The starting design was a nanobody set against YjbL, a UPF0738 family protein from Bacillus subtilis. Its CDR3 lay along a target strand, while CDR2 covered a neighboring patch of strands and the loop joining them. All structures here were modeled, and every statement about binding is a prediction drawn from those models, with nothing measured.

Target sequence: MQNRIEILNATLSDDQLRLACQTEGNEAERKPSGQMLVDSDHFAFVYILELADSFEYVIIKEHVWPELKQAHAQKIPVVLEAGDQTIELAGLHEELEYLLENIKDNANYGEEMEEKVKRVFL

Starting nanobody: EVQLVESGGGLVQPGRSLTLSCAASGFTSGIKLSGWYRQAPGKQRELVAAILGGSTFYADSVKGRFTISRDNAKNSIYLQMNSLRPEDTALYYCAANDQSGFLLYWGQGTQVTVSS

In silico complex, binder last:
Amino acid sequence: MQNRIEILNATLSDDQLRLACQTEGNEAERKPSGQMLVDSDHFAFVYILELADSFEYVIIKEHVWPELKQAHAQKIPVVLEAGDQTIELAGLHEELEYLLENIKDNANYGEEMEEKVKRVFL
Amino acid sequence: EVQLVESGGGLVQPGRSLTLSCAASGFTSGIKLSGWYRQAPGKQRELVAAILGGSTFYADSVKGRFTISRDNAKNSIYLQMNSLRPEDTALYYCAANDQSGFLLYWGQGTQVTVSS
């Protein structure tokens, strides 16, 4: 069972991109891992958070990608607001840059994922 | 096709050691997260140890007793389990994903039973 954090919306300002999620009663201390992967089947970037005894997965689906592209272009910090916690997703821009390059012409991600990423980011 | 095959489980007395091995094959876009999970009867599957982006991670209950390692030349992931306790009794699963797919692939599991 993988613990998921779904992003509801994103708000971009000059100094941060704030990702809002719905979190009910989960008050575990969250630490950024600096690691990302791709969910090619559901067209999402996934940022990994560390808990004391598990991982959580921040799911960044297509509706967030326009704001993410803008933040990435200027390397604006991306923060997750989860209940009372605000967590900077450290290393996100480095990982995203690698993933965007790795997806180009790469059959492992599937044609539709590649097309969607190209449309927004490239 | 992706395959994860565990071995090394067994019945041991408390305080003894076991090494679990996991042979991995079929990962074409590189492994991002790999590790060991366990499930005791009546409990949820829980993380034991993982390698994430070159760093190791251990559940608090096994820190100092268990060591995870990976041999890239053999495509293998190991769990050295020292000072075993009855509460370590569980079915141990090797798990991994690659960078292009979110879901973990799972092995079949290898049983570890710690009993006097």

Numbering runs sequentially along each chain, without an antibody scheme. In the binder's CDR3, Q99, G101 and F102 made backbone hydrogen bonds with target V38, and the F102 ring rested among target residues including L37, V46, Y57 and I59. Binder L33, L47, A50, L52 and F57 gathered around target F55. From CDR1, T28 hydrogen-bonded to target N108, and K32 formed a salt bridge with target E95.

## Candidate 1: G30D, Q99G, L103N

G30D in CDR1, with Q99G and L103N in CDR3, was predicted to impair binding. Binder Q99 had leaned against target Y98 and L99, whereas L103 only grazed the target and G30 had no lasting contact. The edited nanobody could not be placed reliably, leaving the cause open. The starting design remained the running best.

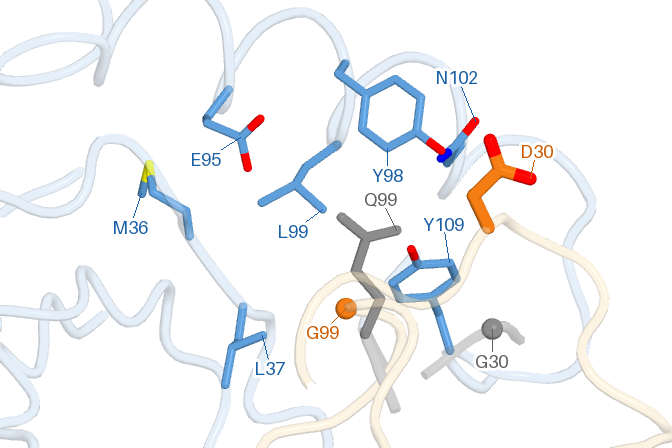
Q99G and G30D near target L37, Y98 and L99, with old side chains gray, new ones orange and target residues blue. In every panel, a dashed line is a polar contact in that particular model; only those that persist from model to model count as bonds in the text.

## Candidate 2: D98E, G101S

The CDR3 pair D98E and G101S was computed to be favorable. Binder position 98 had no stable partner with either acid, and S101 kept glycine's backbone bond to target V38, so the contacts do not explain the gain. Serine may have steadied the loop, though neither edit was tested alone. Both were carried forward.

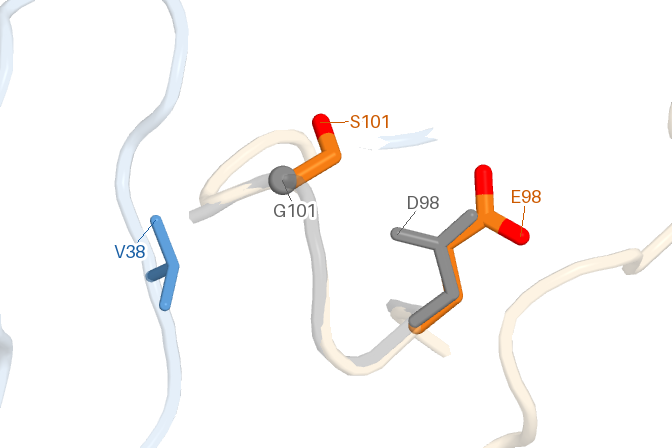
G101S and D98E, shown with target V38.

## Candidate 3: L52Y

L52Y in CDR2 was predicted to impair binding severely. The leucine had fitted against target Q35, I48 and F55, and modeling found no convincing arrangement with tyrosine. A larger, rigid ring with a polar tip probably did not suit this mostly hydrophobic spot. Leucine stayed.

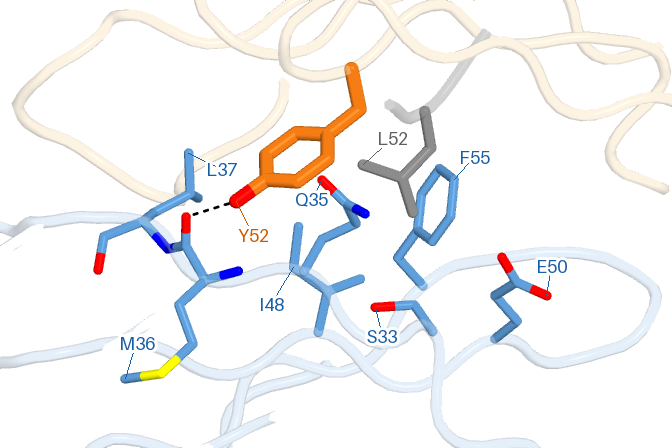
L52Y among target Q35, I48 and F55.

## Candidate 4: S29Q, Q99K

Together, S29Q in CDR1 and Q99K in CDR3 were computed to be unfavorable, and were dropped. Binder Q29 kept serine's contact with target N108 and added hydrogen bonds to N106 and Y109. Binder K99 bonded to target Y98 but left L99. Farther away, binder L52 lost target F55, so the new polar bonds may have come at the expense of hydrophobic packing.

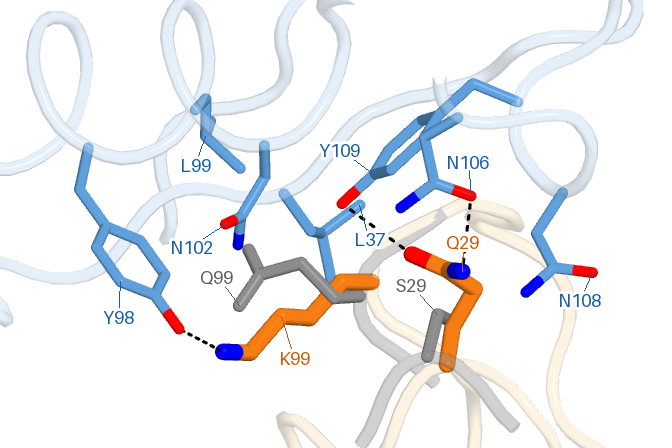
Q99K and S29Q with target Y98, L99, N106, N108 and Y109.

## Candidate 5: A50V, S100V, L104S

Predicted binding was greatly impaired by A50V in CDR2 combined with S100V and L104S in CDR3. Binder A50 had touched target F55, S100 had hydrogen-bonded to target S40 and N108, and L104 had no regular partner. A branched valine might have crowded either contact site, but without a trustworthy pose that is conjecture. None of the edits was kept.

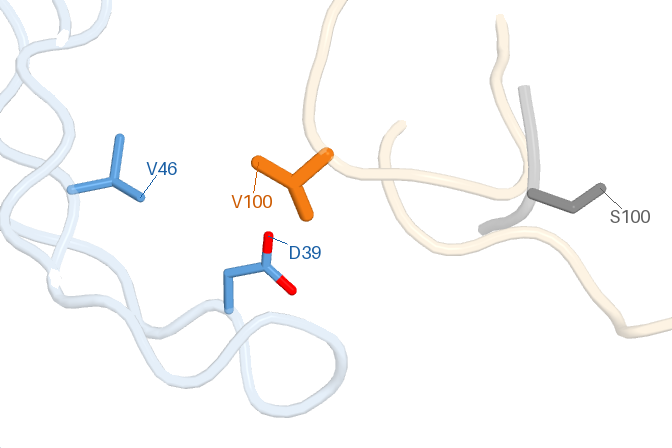
S100V near target D39 and V46, with the old binder laid onto the new pose.

## Candidate 6: G53S, F57T, A59H

The CDR2 edits G53S, F57T and A59H were predicted to impair binding. Binder S53 made fuller contact with target Q35, but T57 gave up the ring's reach to target L51 and A52, and H59 lost alanine's faint touch on target D53. Binder L47 also parted from target F55. Thinner coverage of this region is a plausible cause, and the running best stood.

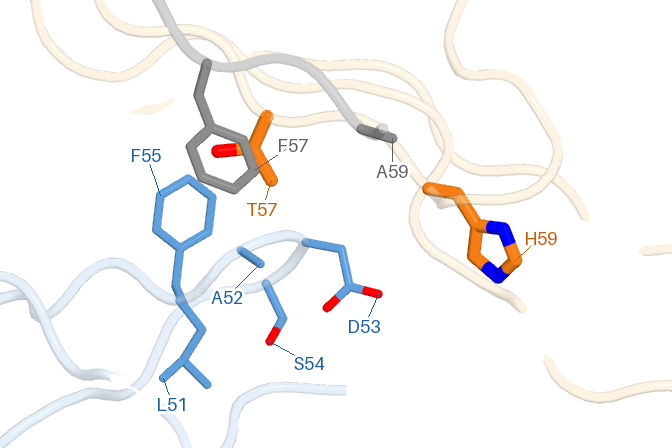
F57T and A59H beside target L51 through F55.

## Candidate 7: S29V

On its own, S29V in CDR1 was computed to be unfavorable. Serine had rested against target N108, while valine found no steady partner. The nanobody shifted, gaining contacts with target L37 and Y57 but losing hydrogen bonds from binder T28 to target N108 and from binder D60 to target D53. That exchange apparently cost more than it returned, and serine was retained.

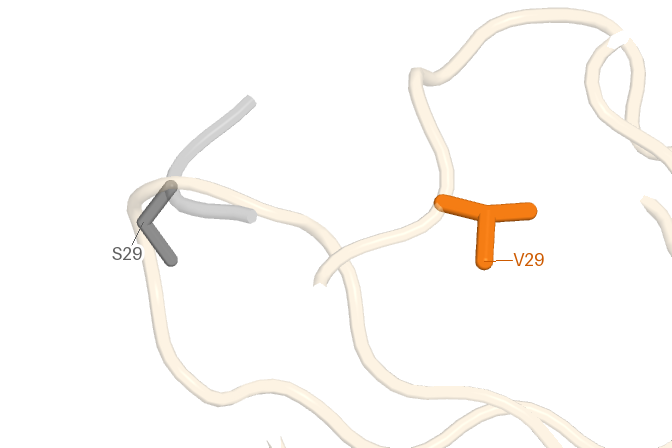
S29V with the old binder laid onto the new pose and no target residue close enough to draw.

## Candidate 8: G53A, F57N

G53A and F57N in CDR2 left predicted binding essentially unchanged. Binder A53 settled against target Q35. Binder N57 covered less of the target loop than phenylalanine had, but stayed on target F55 and hydrogen-bonded to the L51 backbone. Elsewhere, contacts with target M1 appeared as binder L52 lost target F55. Gains and losses seem to have balanced, and the pair was not adopted.

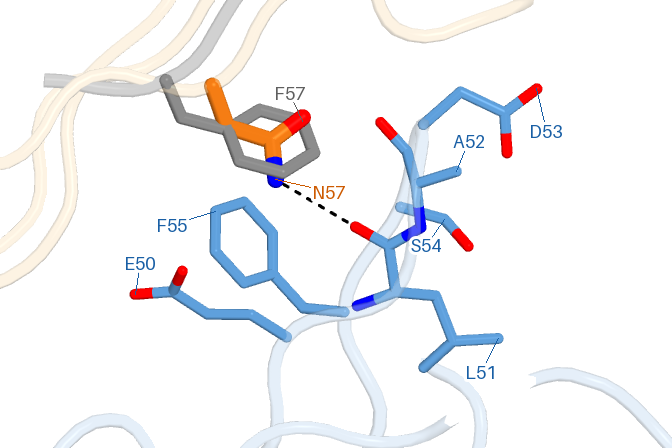
F57N alongside target E50 through F55.

## Candidate 9: L103N

L103N in CDR3 was predicted to improve binding and joined the running best. Leucine had made no consistent contact, and asparagine only brushed target Q2 and D41. A small amide may suit those polar neighbors better than a hydrophobic side chain, although such light contacts explain little.

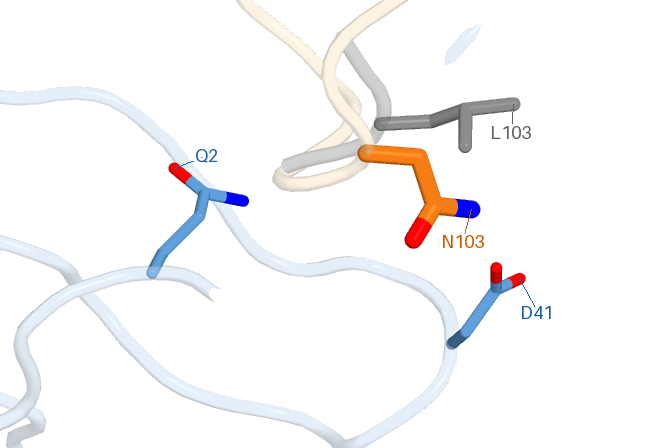
L103N with target Q2 and D41.

## Candidate 10: Q99G

Q99G in CDR3 was computed to be strongly favorable and was carried forward. Glutamine had hydrogen-bonded to the backbones of target M36 and V38 and touched L99. Glycine kept none of this, and binder T28 and S29 loosened from target N108. In return, binder F57 gained target E50 and S54, and A59 met target D53. Removing the side chain may have let CDR3 relax and CDR2 sit closer.

Since Q99G and L103N had now each helped, G30D became the suspect in candidate 1, though that design also lacked D98E and G101S.

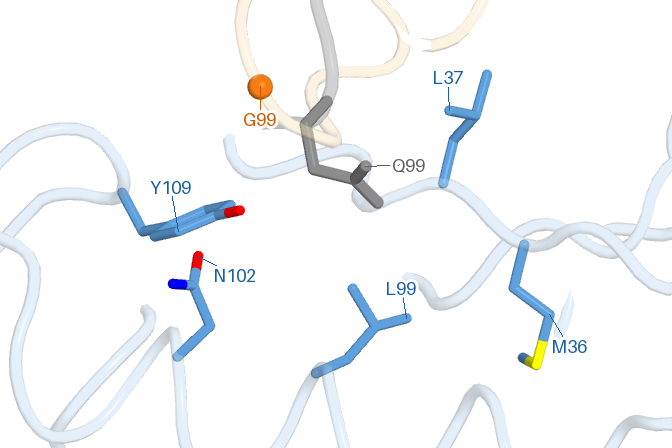
Q99G near target M36, L37 and L99.

## Candidate 11: F57K, F102I

Pairing F57K in CDR2 with F102I in CDR3 was predicted to impair binding sharply. Binder K57 formed a salt bridge with target E50 and bonded to the L51 backbone. Binder I102 reached much the same surface as phenylalanine but lost the backbone bond to target V38. The pose shifted, and binder L47 left target S54 and F55. Losing the ring may have unseated CDR3, but this pair could not separate the effects. It was discarded.

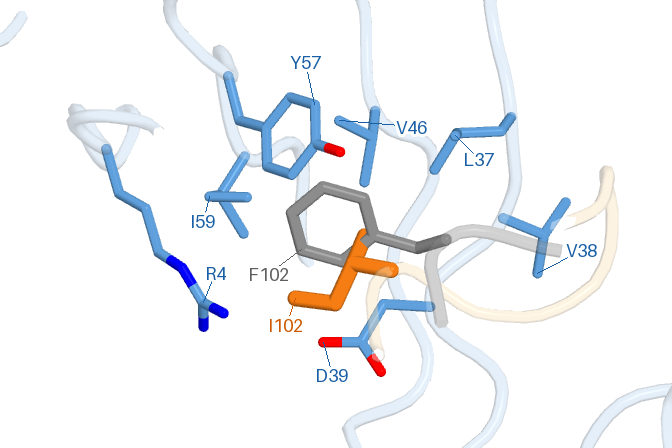
F102I among target L37, V38, D39, V46 and Y57.

## Candidate 12: F102R

The single CDR3 edit F102R was computed to be highly unfavorable. Phenylalanine had lain against target L37, D39, V46 and Y57, and the arginine variant gave no dependable pose. Despite the nearby acid, this largely nonpolar patch probably suits an aromatic ring better than a charged group that is costly to bury. Binder F102 stayed.

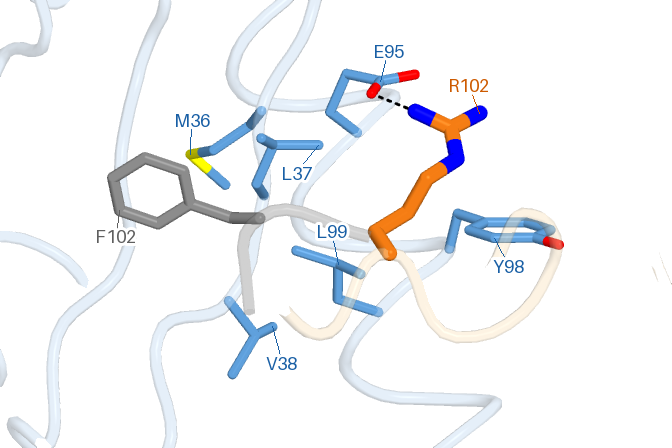
F102R near target L37, V38, E95 and Y98, with the old binder laid onto the new pose.

## Candidate 13: S29F, F57K, S101E

S29F, F57K and S101E, one in each CDR, were predicted to improve binding slightly, and all entered the running best. Binder F29 lay against target N108, which serine had only skimmed. Binder K57 preserved most of the old ring's contacts while adding a salt bridge to target E50 and a bond to the L51 backbone. Binder E101 hydrogen-bonded to target S40, though it came close to the like charge of D39.

Binder K32 lost its salt bridge to target E95, perhaps limiting the gain. With lysine tolerated at position 57 here, F102I looked the likelier problem in candidate 11.

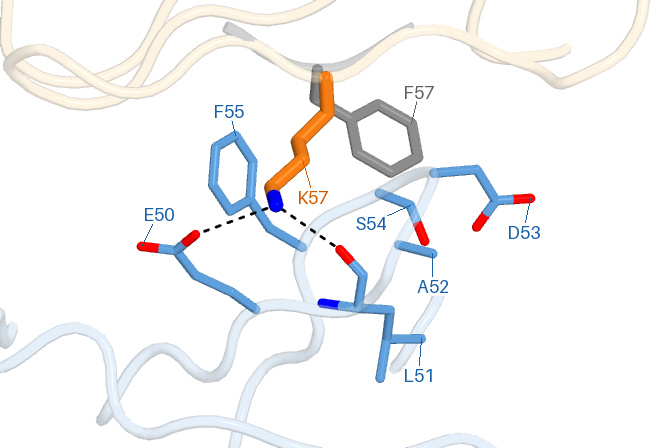
F57K beside target E50, L51 and F55, with the old binder laid onto the new pose.

## Candidate 14: K57Y, E101D, F102I

K57Y in CDR2, with E101D and F102I in CDR3, was computed to be unfavorable and was set aside. Binder Y57 bonded to the backbones of target D53 and S54 but gave up the E50 salt bridge, and the shorter binder D101 lost target S40. This time binder I102 kept its backbone bond to target V38, so preserving that bond was not enough. Any of these edits could have contributed.

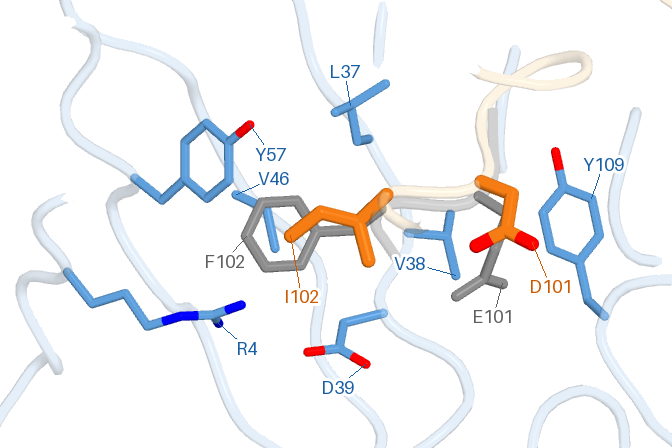
F102I and E101D with target L37, V38, D39, V46 and Y57.

## Candidate 15: E101S

E101S, which returned serine to this CDR3 position, was predicted to impair binding. The hydrogen bonds to target S40 disappeared, as did the bond from binder N103 to target D39. Recovering the salt bridge from binder K32 to target E95 did not compensate. This isolated glutamate's contribution and suggested that reaching target S40 outweighed repulsion from D39. Glutamate was kept.

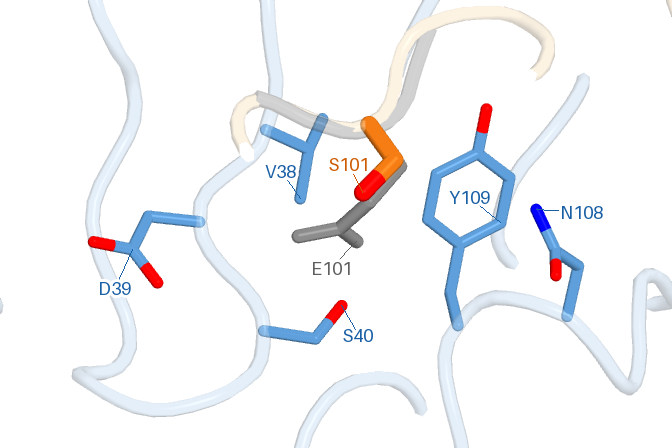
E101S near target V38, D39 and S40.

## Candidate 16: L33F, S55Y

With L33F in CDR1 and S55Y in CDR2, predicted binding was heavily impaired. Binder F33 kept target M1 but lost leucine's contacts with target F55 and Y57. Binder Y55 gave up serine's hydrogen bond to target E50 and merely grazed target F55. Both larger residues made less contact, suggesting that rings fit poorly here. The running best was unchanged.

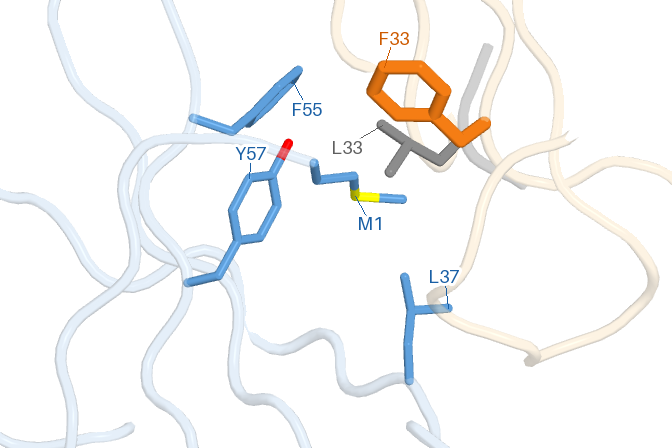
L33F with target M1, L37, F55 and Y57.

## Candidate 17: Y58I, S100V, E101Y

Y58I in CDR2 plus S100V and E101Y in CDR3 was computed to be an unfavorable combination. Binder position 58 remained at the fringe, near target D53. Binder V100 added contact with target Y98 and L99 but lost a hydrogen bond to Y109, while binder Y101 left target S40 for N108 and Y109. The extra packing may not have repaid the lost polar bonds, and the edits were dropped.

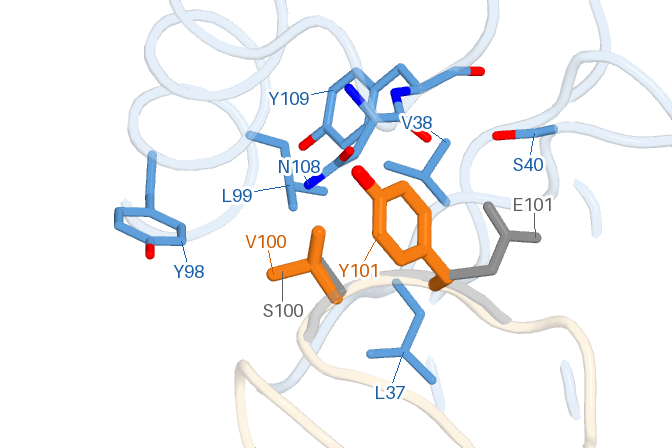
S100V and E101Y with target S40, Y98, L99, N108 and Y109.

## Candidate 18: G54S, E101D, N103H

G54S in CDR2, alongside E101D and N103H in CDR3, was predicted to impair binding. Binder position 54 had no stable contact before or after. Aspartate again fell short of target S40, and histidine exchanged asparagine's hydrogen bonds to target D39 and D41 for a glancing touch on M1. Loss of this polar network is the likely explanation, and the running best held.

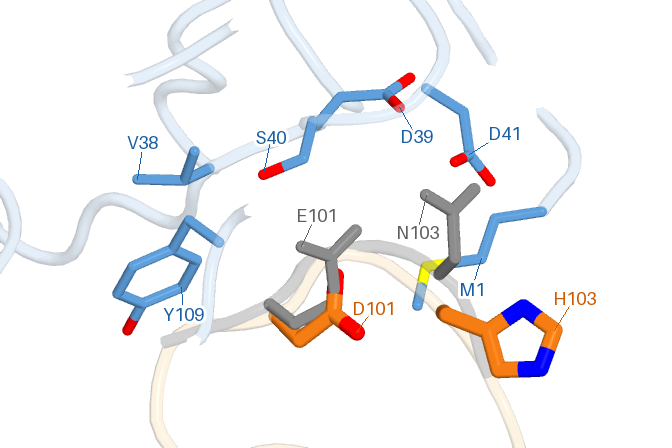
E101D and N103H near target M1, D39, S40 and D41.

## What the predictions favor

The overall best was candidate 13, carrying S29F, F57K, D98E, Q99G, G101E and L103N relative to the start. It had a confidently modeled interface and was predicted to bind far better than the starting nanobody.

Final nanobody: EVQLVESGGGLVQPGRSLTLSCAASGFTFGIKLSGWYRQAPGKQRELVAAILGGSTKYADSVKGRFTISRDNAKNSIYLQMNSLRPEDTALYYCAANEGSEFNLYWGQGTQVTVSS

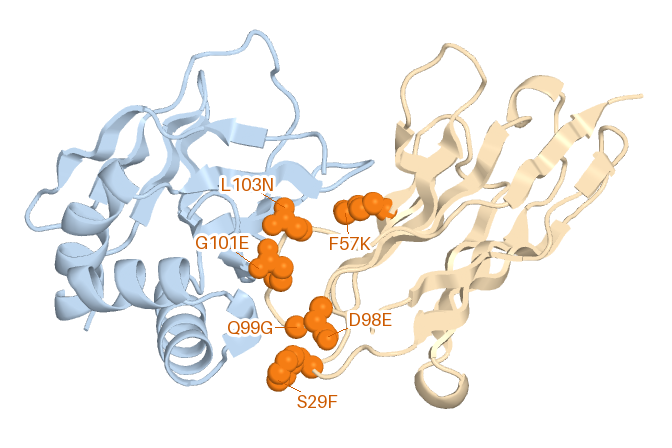
The final complex, with the target pale blue, the binder pale orange and side chains that differ from the start as orange spheres.

In CDR3, the predictions favor backbone pairing with target V38 and a phenylalanine at binder 102 to cover target L37, V46 and Y57. Around that ring they favor glycine at 99, a glutamate at 101 long enough to reach target S40, and asparagine at 103 to bond with target D39 and D41. Each of these side-chain choices had support from a single-edit comparison.

Around target F55, they favor compact or aliphatic binder residues: L33, A50, L52 and S55. Lysine at binder 57 can lie along this surface and pair with target E50, and phenylalanine at binder 29 can meet target N108, though neither was shown to help alone.

The edits to avoid on these predictions are tyrosine at binder 52, arginine at 102 and valine at 29. Combined edits also cast doubt on rings at 33 and 55, valine at 100, aspartate at 101 and isoleucine at 102. Extra bulk or extra contacts were no guarantee of a gain, and modeled binding was best with well-fitted hydrophobic side chains bordered by polar ones of the length needed to reach their partners.